Replacements in a nanobody against an Rrf2 family regulator

The target was an Rrf2 family transcriptional regulator from Planctomycetales.

Target sequence: MKLSRAALYGLHCLLQLAENDQQGPVPCRALAERGRMPERFLLQVLRTMVNADLLVSTRGVEGGYRLARPAAEITLLDLVEATEGKLTPEPPDVGNLSPAVSAQITAGLAEAVDAQRRCLAGVTMAELLAAEPEQADQHAVAG

Starting nanobody sequence: EVQLVESGGGVVQPGGSLRLSCVASRISIRRNVMAWYRQTPGNQRDWLATIKSDGKTYYADSVKGRFTVSRDNAKNTVYLQMNSLRPEDTALYYCRDDVFDYWGQGTLVTVSS

This is the structural model for those sequences.
Amino acid sequence: MKLSRAALYGLHCLLQLAENDQQGPVPCRALAERGRMPERFLLQVLRTMVNADLLVSTRGVEGGYRLARPAAEITLLDLVEATEGKLTPEPPDVGNLSPAVSAQITAGLAEAVDAQRRCLAGVTMAELLAAEPEQADQHAVAG
Amino acid sequence: EVQLVESGGGVVQPGGSLRLSCVASRISIRRNVMAWYRQTPGNQRDWLATIKSDGKTYYADSVKGRFTVSRDNAKNTVYLQMNSLRPEDTALYYCRDDVFDYWGQGTLVTVSS
């Protein structure tokens, strides 16, 4: 499984916003600059994430985006489903397959999707933030 | 059919404690991420706590230090231990399977003086 460009940019935005959640809304341009992401494309990604209740937007001069839910609640599954659609097995739509063959294929696809869902639901934005290495500036102290 | 059934709700005085249970049937929770939510009338469901399959836990700031989520995979059950209860904790409490988006019917907790 590969994350789409939209999912990767959305992930970067979620992490930026989770890191600074108490500093108020962040405008799209600021998110795009920090992540080196194309602003026009990022606007589409952010809109999608607002529609999926991962972000809230605020209008005005001091407006922008912030997390709609705590970082500990937001998962990679939430992100993937917001940007790429719900992970569900799609049964074959081929009129030449028997119901028995179609059912076996569907069961196999369901097992694969179930495994993807379990893995992605186990990764929160809070865990990803906690994985950041310690700052190297701690070595600048004379000592 | 998959069911999550919450129990253990009731009426309690401020400062009291309750332990909620969520028993799953026709689905094993052993490998799943499970969560607790609550809802007051006219409002959206609020996330409270999450417990991963490996036992790691996460809490909303509003309940951190007062509530503890735990699991017993052998009994296919998730628990929410609620201590130092406040009137604002009065709500319908729901169990959710975050992997497959199954919800229980809820159990009512009333904290009143």

All structures and binding effects described here were computed, and none was measured.

Trial 1 changed the binder's valine 99 to glutamate, in CDR3. The valine lay against target Arg117 and Arg118, and its backbone hydrogen-bonded to Arg117. What the replacement produced was far weaker predicted binding. The variant could not be placed reliably on the target. Although an acid might seem suited to two arginines, this spot probably needed compact nonpolar packing against their hydrocarbon stems.

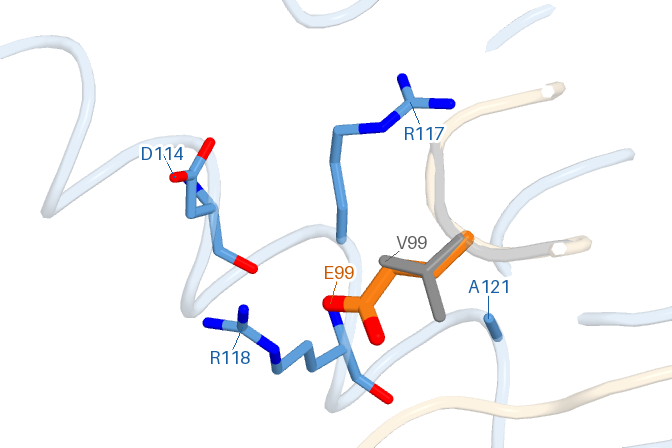
Valine 99 (gray) to glutamate (orange), overlaid on the earlier pose, with target Asp114, Arg117, Arg118 and Ala121 in blue. Each close-up shows one of several predicted models, with close polar atoms joined by dashes; the text goes by what most predictions agree on, which may be fewer bonds.

Trial 2 changed tyrosine 58 to proline in CDR2 and phenylalanine 100 to valine in CDR3. The tyrosine rested on target Ala72 and Glu127, hydrogen-bonding to the latter, while the phenylalanine covered target Asp114 and Arg118. Per the model, the pair probably lowered affinity sharply. No dependable pose emerged. Losing either ring could have cost packing, and proline may have strained the backbone.

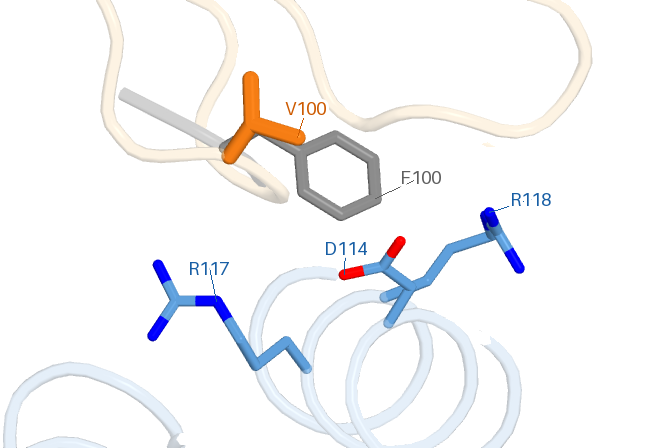
Phenylalanine 100 to valine, with target Asp114, Arg117 and Arg118.

Trial 3 changed asparagine 32 to leucine in CDR1 and tyrosine 58 to leucine. The old residues hydrogen-bonded to target Arg118 and Glu127, respectively. For this variant, the computed strength of binding shrank. Its position on the target was uncertain. Leucine side chains cannot form hydrogen bonds, which may have mattered at either site.

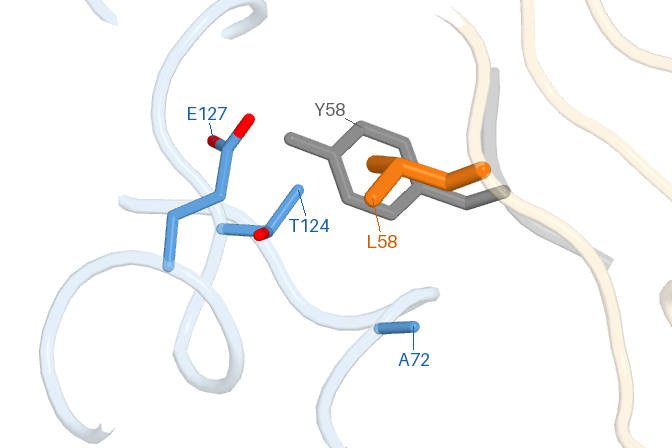
Tyrosine 58 to leucine, with target Ala72, Thr124 and Glu127.

Trial 4 changed valine 33 to alanine in CDR1 and valine 99 to leucine. The first valine touched target Ala121, and the second target Arg117 and Arg118. In the prediction, the variant seemed to bind far less strongly than the working design, still the starting sequence. Its contacts could not be assigned. A gap at 33 or crowding at 99 could have spoiled the fit.

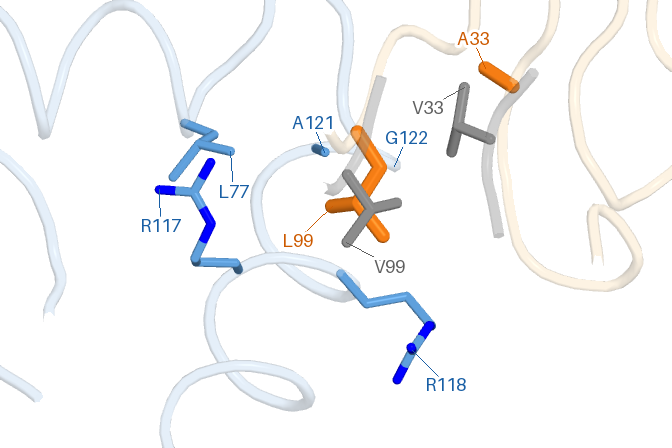
Valine 99 to leucine and valine 33 to alanine, with target Leu77, Arg117, Arg118, Ala121 and Gly122.

Trial 5 changed serine 28 to threonine in CDR1 and tyrosine 58 to methionine. The serine had no lasting contact with the target, whose Ala72 and Glu127 supported the tyrosine. The pair produced tighter predicted binding, and both replacements entered the working design. Thr28 likewise made no consistent contact, and Met58 only brushed target Ala72, Thr124 and Glu127. These lighter contacts did not explain the gain, and neither replacement was tested alone.

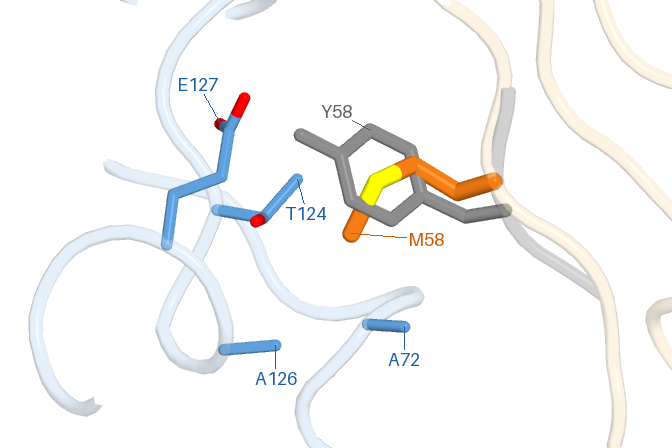
Tyrosine 58 to methionine, with target Ala72, Thr124, Ala126 and Glu127.

Trial 6 changed arginine 31 to aspartate, in CDR1. The arginine lay against target Arg118 despite their shared positive charge. According to the model, the replacement probably lowered affinity. Asp31 scarcely reached Arg118, suggesting that the long side chain's packing was worth more than a complementary charge on a short one.

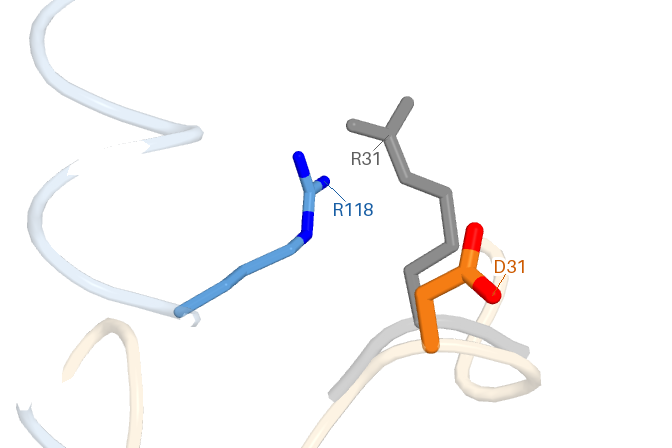
Arginine 31 to aspartate, with target Arg118.

Trial 7 changed asparagine 32 to aspartate. The asparagine hydrogen-bonded to target Arg118. The modelled strength of binding stayed about the same, and the working design kept asparagine. Asp32 formed a salt bridge with Arg118. The added attraction may have been offset by the cost of drawing a charged group out of water.

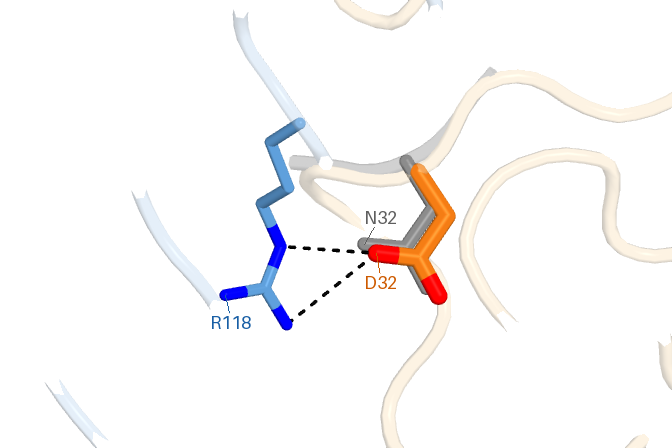
Asparagine 32 to aspartate, with target Arg118.

Trial 8 changed lysine 52 to histidine, in CDR2. The lysine lay on target Gly122, hydrogen-bonded to its backbone and formed a salt bridge with target Glu127. The variant appeared in the model to bind far less strongly than the working design. No trustworthy pose was found. Histidine, shorter and mostly uncharged, probably could not serve both partners.

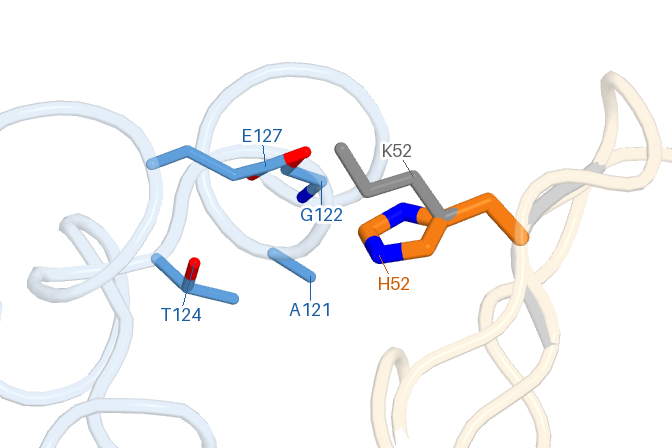
Lysine 52 to histidine, overlaid on the earlier pose, with target Ala121, Gly122, Thr124 and Glu127.

Trial 9 changed arginine 31 to glycine and valine 99 to proline. Both old residues touched target Arg118, and the valine also engaged target Arg117. The result was weaker predicted binding. Gly31 hardly met Arg118, whereas Pro99 kept the backbone hydrogen bond and both arginine contacts and added target Ala121. Binder Met58 also settled against target Glu127. Lost packing at 31 would agree with trial 6, though the proline could have contributed.

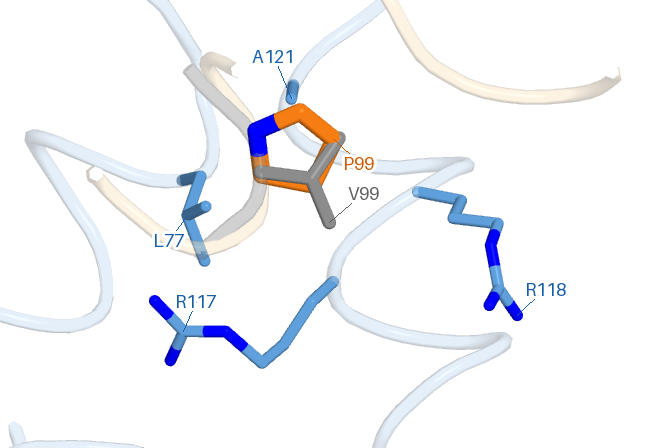
Valine 99 to proline, with target Leu77, Arg117, Arg118 and Ala121.

Trial 10 changed valine 99 to leucine alone, at the contact with target Arg117 and Arg118. Per the model, this probably cut affinity severely. The variant had no well-defined pose. Because leucine is also nonpolar, size or shape was the likely problem, and this replacement may have been enough to explain trial 4.

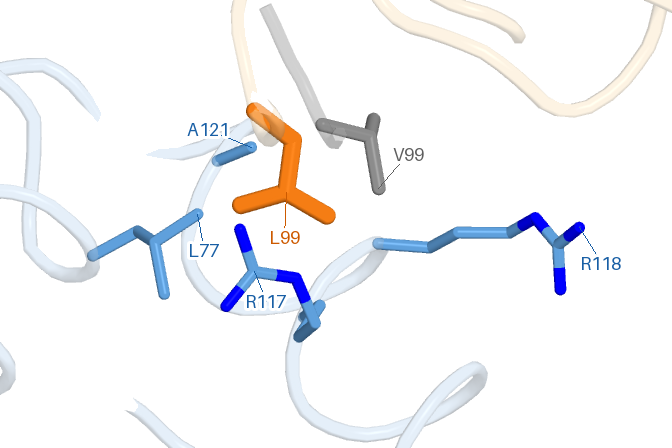
Valine 99 to leucine, overlaid on the earlier pose, with target Leu77, Arg117, Arg118 and Ala121.

Trial 11 changed valine 33 to methionine and methionine 58 to tryptophan. The valine sat on target Ala121, and the old methionine grazed target Ala72, Thr124 and Glu127. For this variant, the expected strength of binding shrank greatly. No reliable arrangement was obtained. Both replacements added bulk, and either could have held the surfaces apart.

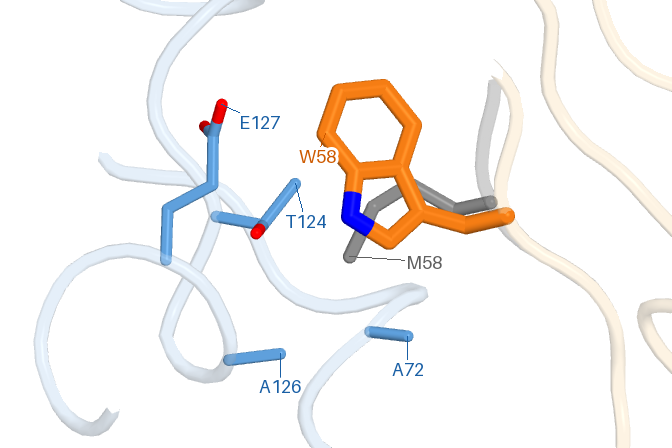
Methionine 58 to tryptophan, with target Ala72, Thr124, Ala126 and Glu127.

Trial 12 changed valine 99 to glycine and phenylalanine 100 to lysine. Together the old residues covered Asp114, Arg117 and Arg118 on a target helix. The computed variant seemed to bind far less strongly than the working design. Its placement was unresolved. Glycine probably removed packing and loosened the loop, while lysine may have been repelled by the arginines.

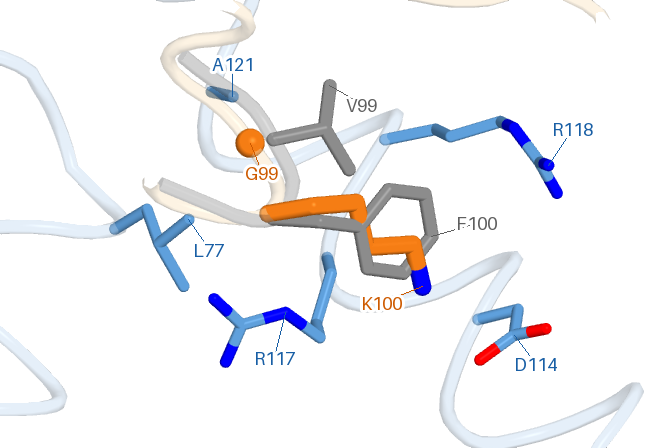
Valine 99 to glycine and phenylalanine 100 to lysine, overlaid on the earlier pose, with target Leu77, Asp114, Arg117, Arg118 and Ala121.

Trial 13 changed asparagine 32 to arginine, at the hydrogen bond to target Arg118. What this produced was much weaker modelled binding. No credible pose remained. Asparagine and aspartate are both small and can accept a hydrogen bond from Arg118, so a long, positive donor was probably a mismatch.

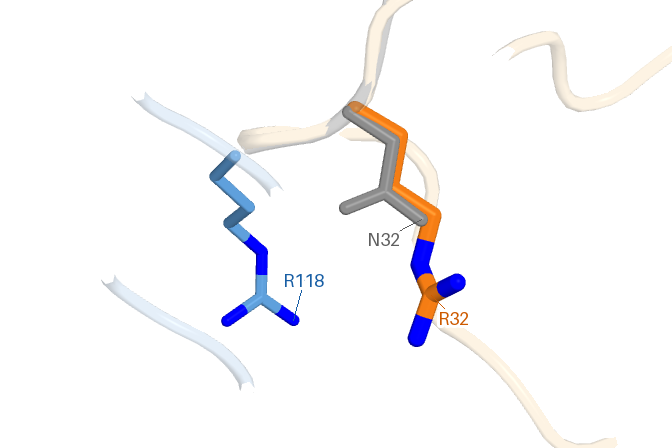
Asparagine 32 to arginine, overlaid on the earlier pose, with target Arg118.

Trial 14 changed methionine 58 to valine. The methionine lightly touched target Ala72, Thr124 and Glu127. By the model's estimate, the replacement probably lowered affinity by a wide margin. Val58 retained only a faint contact with Ala72. The short, branched side chain apparently lacked reach, although such light contacts hardly explained so large a loss.

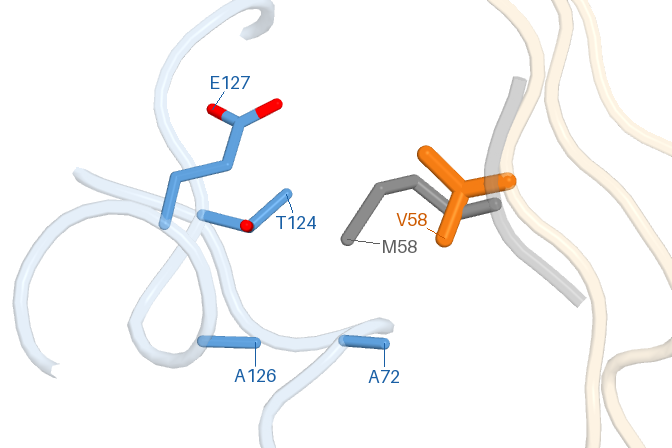
Methionine 58 to valine, with target Ala72, Thr124, Ala126 and Glu127.

Trial 15 changed aspartate 98 to leucine, in CDR3. The aspartate just skimmed target Leu77 and Ala121. For this variant, the predicted strength of binding grew, and it became the working design. Leu98 made the same marginal contacts, so new packing did not account for the gain. Removing a negative charge from beside nonpolar residues may have helped.

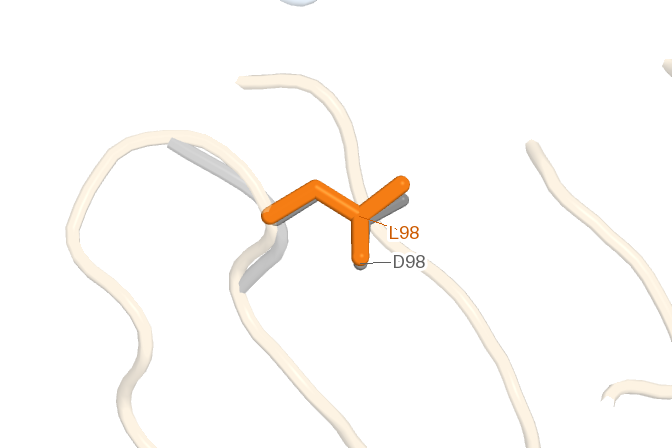
Aspartate 98 to leucine, with no target residue close enough to be drawn.

Trial 16 changed leucine 98 to arginine. The leucine had only glancing contact with target Leu77 and Ala121. In the prediction, the variant seemed to bind more strongly than the working design, and it was kept. Arg98 formed a salt bridge with target Asp78 and a hydrogen bond to the backbone of target Glu73. These probably outweighed repulsion from nearby target Arg69. An acidic partner within reach would also fit the order at this position, with aspartate lowest, leucine next and arginine highest.

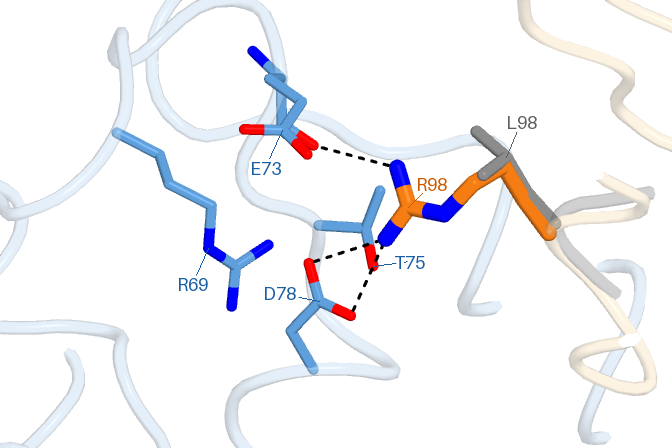
Leucine 98 to arginine, with target Arg69, Glu73, Thr75 and Asp78.

The best design overall came from trial 16 and was predicted to bind far better than the start. Its net replacements were serine 28 to threonine, tyrosine 58 to methionine and aspartate 98 to arginine, and its interface was modelled with confidence.

Final sequence: EVQLVESGGGVVQPGGSLRLSCVASRITIRRNVMAWYRQTPGNQRDWLATIKSDGKTMYADSVKGRFTVSRDNAKNTVYLQMNSLRPEDTALYYCRDRVFDYWGQGTLVTVSS

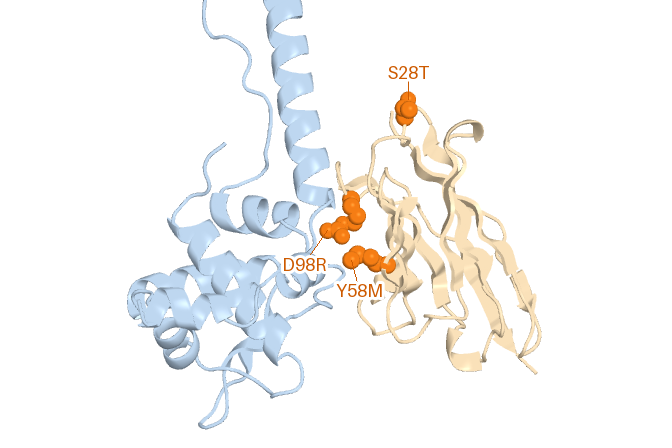
The whole final complex, with the target pale blue, the binder pale orange and the side chains that differ from the start as orange spheres.

Along the target helix bearing Asp114, Arg117, Arg118 and Ala121, the predictions favored a binder with compact valine at 99, a small hydrogen-bond acceptor at 32 and the long arginine at 31. Binder Val33 and Phe100 supplied nonpolar packing there but were never varied alone. Framework Tyr37 and Trp47, never varied, met the target loop around Glu73.

Elsewhere, the predictions favored long positive side chains that reached both a target acid and the target backbone: Lys52 to Glu127 and Gly122, and Arg98 to Asp78 and Glu73. Binder Lys56 also paired with target Glu127 in the final model. Flexible methionine suited position 58, though its advantage over tyrosine was seen only alongside Thr28. The predictions disfavored aspartate at 31 or 98, arginine at 32, histidine at 52, valine at 58, and glutamate or leucine at 99. Opposite charge alone was a poor guide, since no acid placed beside target Arg118 improved predicted binding.